Scientist: The target is a gammaproteobacterial fimbrial protein: MRSSSAIPVRACRTHPVLPISAGVLVCQKTWLRASLLGLGIATSYFPLAANAVLTQVMTQRVVVHAVAVASACRVVVEGDSVGSNRLSFGVYNKGTGNAPVARPLTFWLYEEGATIPGCSAFLVSPLASVRFGNLGQLDAGGVITRGAGGHVRVDIRAADPQADYRGAITAQSAQVNYPSAFAAQGRLAFLAKPVALEQASAGEYRGTLSFVVTYN

The starting binder is a nanobody: QVQLQESGGGLVQPGGSLRLSCAASGFTVSEEWVGWFRQAPGKEREFVAASLAAAGVTNYADSVKGRFTISTDNAKNTVYLQMNSLNSGDTAVYYCAAEDWNGNYRGRRQDYAYWGQGTQVTVSS

The predicted pose of the binder on its target:
């Protein structure tokens, strides 16, 4: 026999914090509190729950994964940390109006078996290149994200002075070249920032950006 | 409005040290290329050093490598130039300059959109 804590439908939202479970709930268990809540239809438990819901509705979170597809040398991505290809921009609260924060993204290149950065493979030609994006990953505004409603993009730019293009990576401008001697040192720096958040709905946005590192 | 205000210039002996400050408003210094140029009497304004702090990238003119260090204090939105081992060739007016995020720059003088008023550094015995 199951006492469904009848309450659990999740109020108005998505989930984790309360699944309220789920619903309401919860699933879980002690339902004596639930009885306090049971009357709570009226309770409008609502004031407190509404606060929680409004907070969730007002927040935005943007994440991009940077994926090496092919490279002349072994690539270690430094997004959130060294070896993580995930780049998170934290939580932006539309209600407070905080500006989005730019984050570094670094591609470290290694010879096979090496523990110190470097990629001598580039030295066979005068230029090394990074090409960004597969079909559907970039548009004119930058890296495409999917999620809550809105056209959030991530503006990624080469940071090294030796890069021949340091503007936004877009579908029309998706390649960066470097002098081979510079690239052979094994560190290619980028800076990324989410854009177009003002017009976008609260919620989560995720994108992926593939890239190829080669020489010409 | 973007504004840059330099300070910390002055008279110093050869071999001495000095720290210049560039307080910025209207943008976040760590997210733009911010740096220093200098102009000696009768000469063209020349690049000294710049950084894009959020990306951990710096660039120095050959004439100052090893002697000058650029750094950034994000809480104060300020860029510093620590100048050590000064010699008479370092006498100049020093200008803080910043690029514009919306530009496609290569870190050259013509790529800098915003400039401070300058601070005099004089190295003499």
């Amino acid at each position: 026999m199951r006492s469904s804590s009848a309450i659990p439908v999740r109020a108005c939202r998505t989930h984790p914090v309360l699944p309220i479970s789920a619903g309401v709930l919860v699933c879980q268990k002690t339902w004596l509190r639930a009885s306090l809540l049971g009357l709570g239809i009226a309770t409008s438990y609502f004031p407190l729950a509404a606060n929680a819901v409004l907070t969730q509705v007002m927040t935005q979170r943007v994440v991009v994964h940077a994926v090496a597809v092919a490279s002349a040398c072994r690539v270690v991505v430094e997004g959130d940390s060294v070896g993580s290809n995930r780049l998170s921009f934290g939580v932006y609260n539309k209600g407070t109006g905080n500006a989005p924060v730019a984050r570094p993204l670094t591609f470290w290149l290694y010879e096979e078996g090496a523990t110190i950065p470097g990629c001598s493979a580039f030295l066979v030609s005068p230029l090394a290149s990074v090409r960004f994006g597969n079909l559907g990953q970039l548009d004119a505004g930058g890296v495409i994200t999917r999620g809550a409603g809105g056209h959030v993009r991530v503006d990624i730019r080469a940071a090294d002075p030796q890069a021949d293009y340091r503007g936004a990576i877009t579908a029309q401008s998706a390649q960066v070249n470097y002098p081979s001697a510079f690239a052979a040192q094994g560190r290619l720096a980028f800076l990324a920032k989410p854009v177009a958040l003002e017009q976008a709905s609260a919620g989560e946005y995720r994108g992926t950006l593939s890239f190829v590192v080669t020489y010409n | 409005q973007v504004q840059l205000q330099e300070s910390g210039g002055g008279l110093v002996q050869p071999g001495g040290s000095l720290r210049l400050s560039c307080a910025a408003s209207g943008f976040t210094v760590s997210e733009e290329w911010v740096g220093w140029f200098r102009q000696a009497p009768g000469k063209e304004r020349e690049f000294v050093a710049a950084s894009l702090a959020a990306a951990g990238v710096t660039n120095y003119a050959d004439s100052v490598k090893g002697r000058f260090t650029i750094s950034t204090d994000n809480a104060k939105n300020t860029v510093y130039l620590q100048m050590n081992s000064l010699n008479s060739g370092d006498t100049a007016v020093y200008y803080c300059a910043a690029e514009d995020w919306n530009g496609n720059y290569r870190g050259r003088r013509q790529d800098y959109a915003y400039w401070g008023q300058g601070t005099q550094v004089t190295v003499s015995s």

Where does it sit?

Colleague: On target strands carrying Asp155, Arg157, Arg187, Leu191 and Lys193, and loops carrying Ala102, Ala159, Pro161 and Arg166. The binder's CDR2 loop covers target Ala159, Pro161 and Leu191. In CDR3, Trp101 lies against target Asp155, Arg157, Leu191 and Lys193. Numbering is sequential along each chain, without an antibody scheme. All structures and binding effects here are computed and would need confirming by experiment.

Scientist: What does the binder edit Asn104Pro do?

Colleague: Asn104, in CDR3, has no stable contact with the target. The edit is predicted to be beneficial and enters the baseline, the best design so far. Proline makes no lasting contact either, so it may work by stiffening the loop in a useful shape.

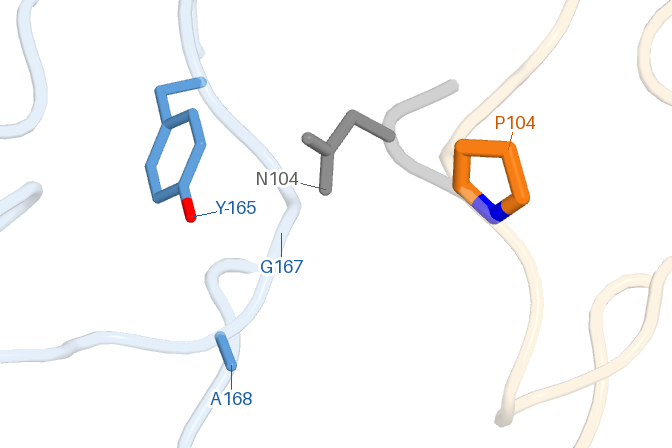
Asn104Pro near target Tyr165, Gly167 and Ala168, with the old side chain gray, the new one orange and target residues blue. Here and below, any dashes link polar atoms that lie close in one sampled model; some don't hold up in repeat predictions, and the text doesn't count them.

Scientist: And Asn59Ile with Arg106Asp?

Colleague: Asn59 in CDR2 rests on target Pro161, while Arg106 in CDR3 grazes target Arg166. Predicted affinity is lower, so the baseline stays. Ile59 still meets that proline, but binder Trp33 no longer does, and Asp106 finds no steady partner. The lost packing may matter, though either edit could be responsible.

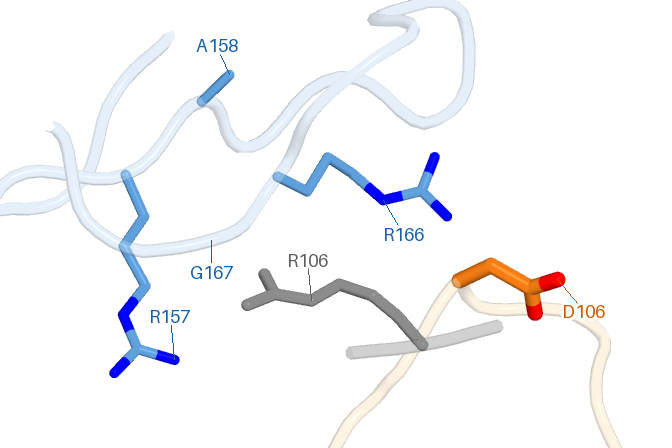
Arg106Asp with target Arg157, Arg166 and Gly167.

Scientist: What about Ala55Glu and Tyr105Asp?

Colleague: The backbone of Ala55 in CDR2 hydrogen-bonds to target Arg187. Tyr105 in CDR3 lies against target Arg166 and hydrogen-bonds to it. This variant is expected to be a much weaker binder and is dropped. It has no reliable placement on the target, so the cause is unclear, but adding acids near arginines evidently guarantees nothing.

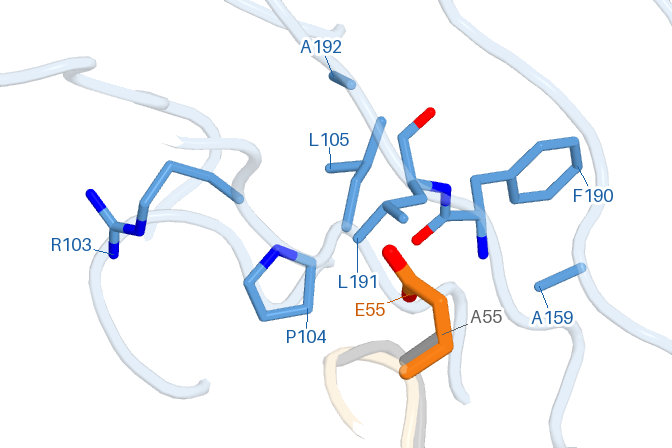
Ala55Glu overlaid on the baseline pose, near target Pro104, Ala159 and Leu191.

Scientist: How does Gly103Val fare?

Colleague: Gly103 in CDR3 just brushes target Arg157. The edit is expected to hurt and is not kept. Valine gains no steady contact, and binder Trp101 loses its hydrogen bond to target Asp155. Perhaps glycine's flexibility lets the loop seat that tryptophan.

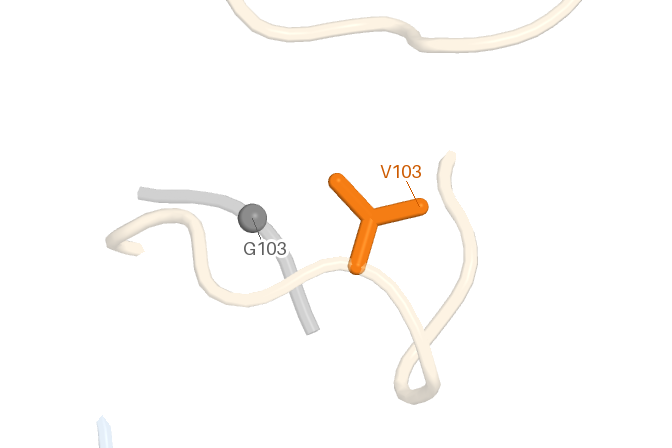
Gly103Val, with no target residue close enough to show.

Scientist: What happens with Arg106Ser plus Asp111Tyr?

Colleague: Both are in CDR3, where Arg106 skims target Arg166 and Asp111 has no regular target partner. The pair is predicted to bind more tightly and becomes the baseline. Ser106 hydrogen-bonds to target Arg157, Tyr111 makes no stable contact, and binder Tyr105 stops packing against target Arg166. A small neutral residue may suit these positive surroundings better than arginine, but this round cannot separate the edits.

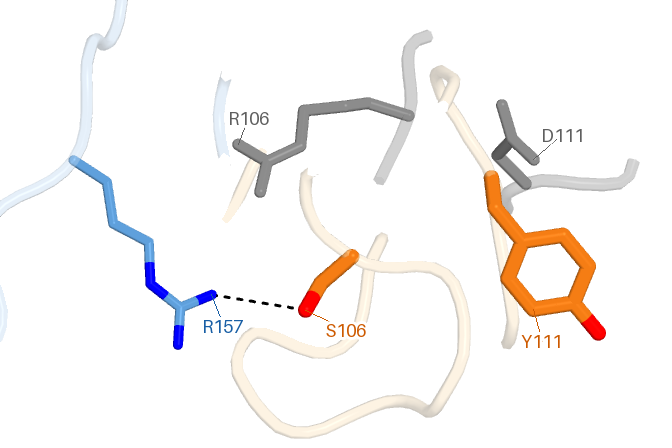
Arg106Ser and Asp111Tyr with target Arg157, the old binder overlaid on the new pose.

Scientist: And Glu99Asp with Asn102Ser?

Colleague: Neither CDR3 residue steadily touches the target in this baseline. Predicted affinity is far lower, and both edits are discarded. No dependable pose emerges, so contacts don't explain it. The shorter side chains might fail to support the loop.

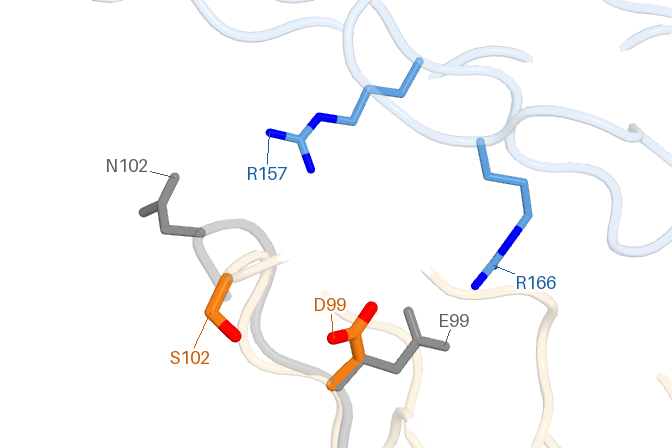
Glu99Asp and Asn102Ser overlaid on the baseline pose, with target Arg157 and Arg166.

Scientist: What about Ala54Leu?

Colleague: Ala54 in CDR2 sits against target Leu191. The variant is expected to be a stronger binder, so Leu54 joins the baseline. It keeps that contact and also reaches target Ala102 and Pro104. The larger hydrophobic side chain probably fills out a nonpolar patch that alanine only partly covers.

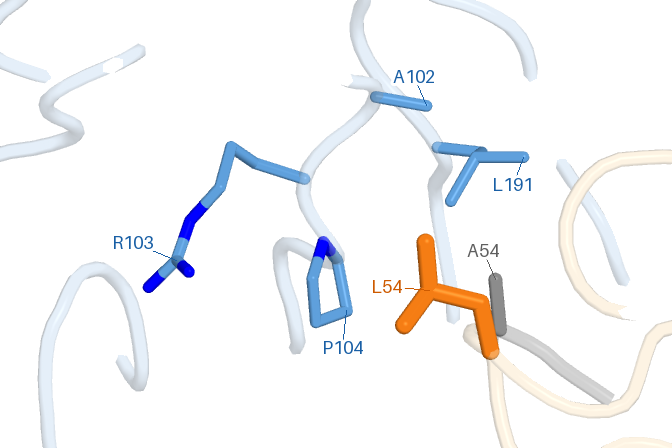
Ala54Leu with target Ala102, Pro104 and Leu191.

Scientist: How do Leu54Pro and Gly107Ser do together?

Colleague: Leu54 covers that patch, and Gly107 in CDR3 lightly touches target Arg157, Arg166 and Gly167. The combination is predicted to be strongly deleterious, and the baseline stands. Its pose is uncertain. Proline could distort CDR2 and give up leucine's reach, or serine could crowd CDR3.

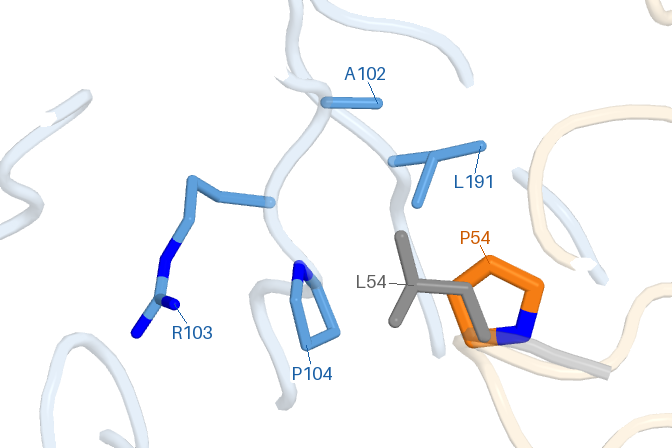
Leu54Pro overlaid on the baseline pose, beside target Ala102, Pro104 and Leu191.

Scientist: And Leu52Thr with Gly107Asp?

Colleague: Leu52 in CDR2 nestles against target Ala159 and Leu191, while Gly107 has those same glancing contacts. The edits are expected to hurt badly and are left out. With no trustworthy pose, I can only suggest that smaller, more polar threonine sacrifices hydrophobic packing, or that position 107 has little room for a side chain.

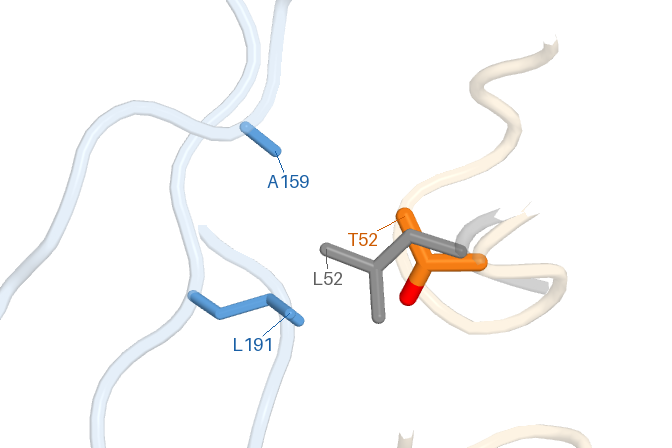
Leu52Thr with target Ala159 and Leu191.

Scientist: What does Asn102Leu do alone?

Colleague: In the current baseline, Asn102 grazes target Lys193. The variant is predicted to bind much more weakly and is set aside. The binder shifts, with Leu102 lying against target Arg157 and Leu191 and its backbone hydrogen-bonding to that arginine. Binder Ala55 gains contact with target Leu191, binder Trp101 with target Ala102, and binder Pro104 forms a backbone hydrogen bond to target Arg166. These gains don't explain the result; new contacts in a shifted pose need not mean a better fit.

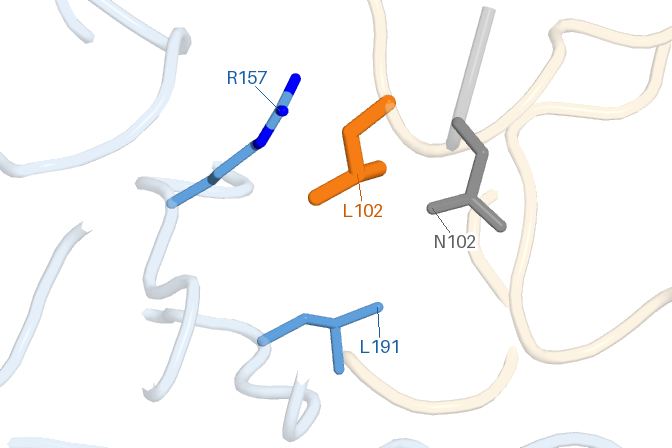
Asn102Leu with target Arg157 and Leu191, the old binder overlaid on the new pose.

Scientist: And Gly107Phe?

Colleague: Gly107 sits just within reach of target Arg157, Arg166 and Gly167. Predicted affinity is much lower, so glycine stays. Phenylalanine lies against target Pro161 and Arg166, the pose moves, and binder Val57 trades target Pro161 for Asp160. The ring probably cannot fit without displacing the binder, consistent with the rounds containing serine or aspartate here.

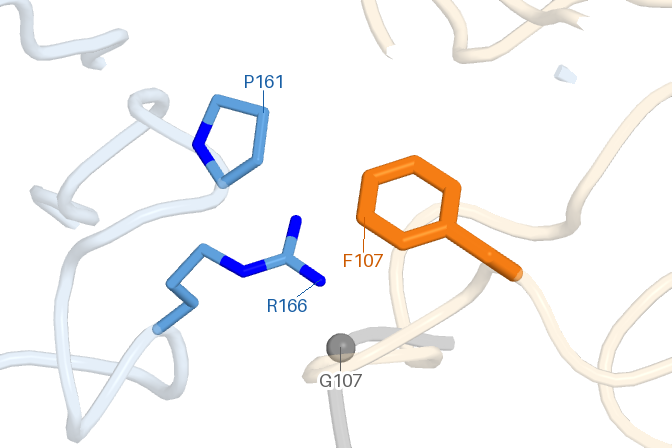
Gly107Phe with target Pro161 and Arg166, the old binder overlaid on the new pose.

Scientist: What about Arg108Thr?

Colleague: Arg108 in CDR3 makes only marginal contact with target Gly167. The edit is predicted to be neutral, leaving the baseline unchanged. Threonine has no steady partner, and binder Val57 loses contact with target Pro161. Neither that contact nor the arginine appears essential.

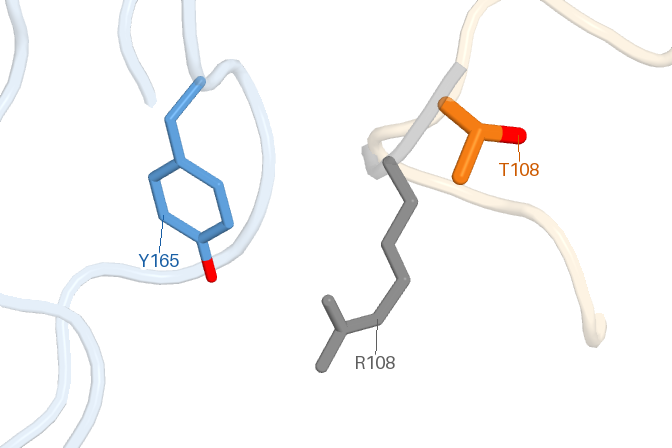
Arg108Thr near target Tyr165.

Scientist: How about Leu54Met with Asn102Val?

Colleague: Leu54 touches target Ala102, Pro104 and Leu191, and Asn102 brushes target Lys193. This is expected to be a far weaker binder and is not carried forward. No pose is convincing. Since leucine alone at binder position 102 is also predicted to hurt, valine is a plausible cause, but methionine's own effect is unknown.

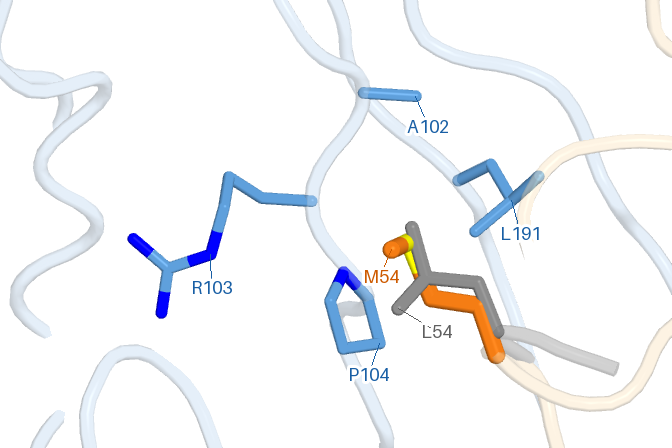
Leu54Met with target Ala102, Pro104 and Leu191.

Scientist: And Ser106Thr?

Colleague: Ser106 no longer holds a steady target contact in this baseline. Predicted affinity is about the same, and serine is retained. Threonine makes no lasting contact either, so its extra methyl group probably has little to disturb.

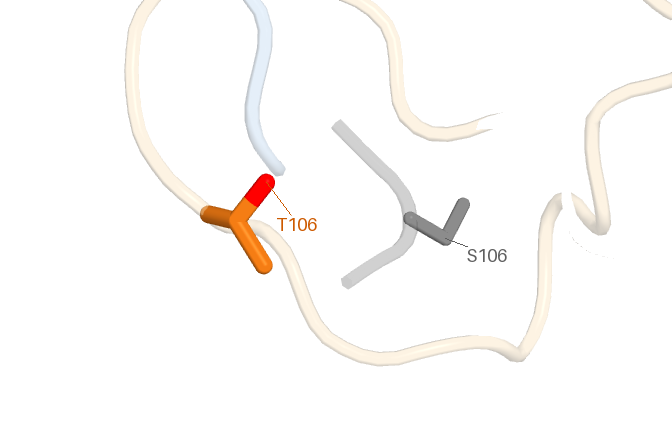
Ser106Thr, with the old binder overlaid on the new pose and no target residue near enough to show.

Scientist: What does Leu54Tyr do?

Colleague: Leu54 spans the patch of target Ala102, Pro104 and Leu191. The edit is predicted to be highly deleterious, so leucine remains. The variant cannot be placed with confidence. Tyrosine's rigid ring and polar hydroxyl may be more than this patch accommodates.

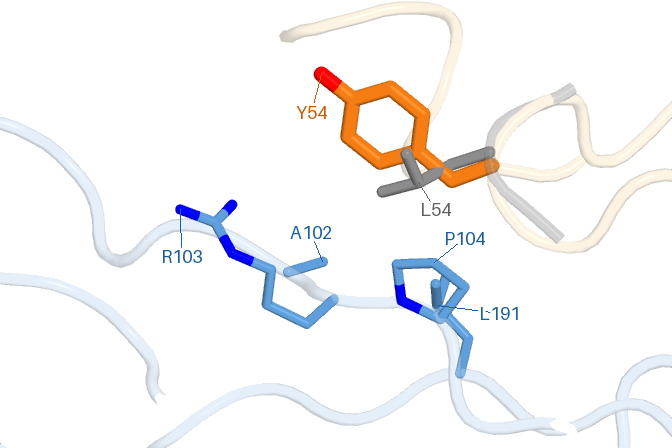
Leu54Tyr with target Ala102, Pro104 and Leu191.

Scientist: And Leu54Asp with Asn59Glu?

Colleague: Leu54 covers the same patch, and Asn59 leans on target Pro161. The pair is predicted to bind far more weakly, and the baseline holds. Asp54 keeps only target Leu191, Glu59 still meets target Pro161, and binder Tyr105 gains a hydrogen bond to the backbone of target Arg166. Putting a short, charged side chain on a nonpolar patch is a likely cost, although Glu59 may contribute.

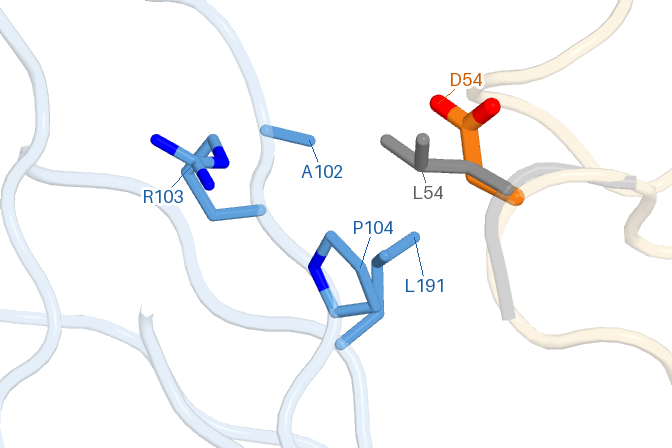
Leu54Asp with target Ala102, Pro104 and Leu191.

Scientist: Which design comes out best overall?

Colleague: The one carrying Ala54Leu, Asn104Pro, Arg106Ser and Asp111Tyr. Its predicted affinity is much higher than the starting design's, and its interface is modelled with confidence. Its sequence is: QVQLQESGGGLVQPGGSLRLSCAASGFTVSEEWVGWFRQAPGKEREFVAASLALAGVTNYADSVKGRFTISTDNAKNTVYLQMNSLNSGDTAVYYCAAEDWNGPYSGRRQYYAYWGQGTQVTVSS

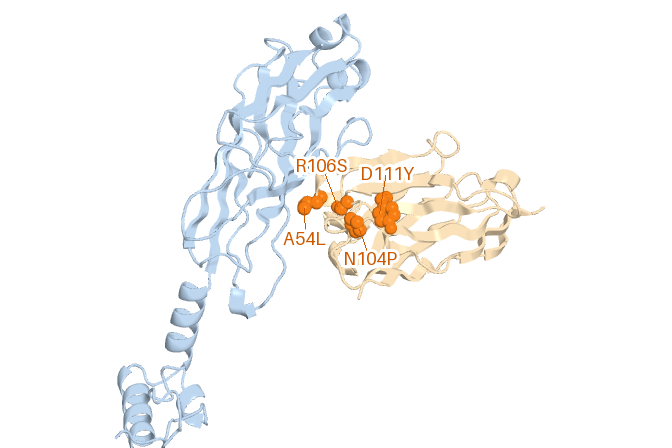
The final complex, with the target pale blue, the binder pale orange and the side chains changed from the start as orange spheres.

Scientist: So what does this target want from a binder?

Colleague: The predictions favor hydrophobic coverage by CDR2. Binder Leu52 covers target Ala159 and Leu191, while binder Leu54 covers target Ala102, Pro104 and Leu191. At position 54, a medium aliphatic side chain does better than either alanine or tyrosine. Binder Trp33, Val57 and Asn59 gather around target Pro161, and the backbone of binder Ala55 hydrogen-bonds to target Arg187. Binder Glu31 and Gln110 rest on target Ala102 and Arg166, respectively.

In CDR3, Trp101 looks like the anchor, though no round edits it. This large aromatic residue lies across the target strands and hydrogen-bonds to target Asp155 and, through its backbone, Arg157. Nearby in the binder, the predictions favor Asn102, Gly103, Pro104 and Gly107, probably for loop shape, and accept serine or threonine at 106.

They argue against bulk at those glycines and a hydrophobic replacement for Asn102. Every variant introducing an acidic residue also has lower predicted affinity despite the site's arginines, although each carries another edit. Fit and loop shape appear to be better guides here than charge alone.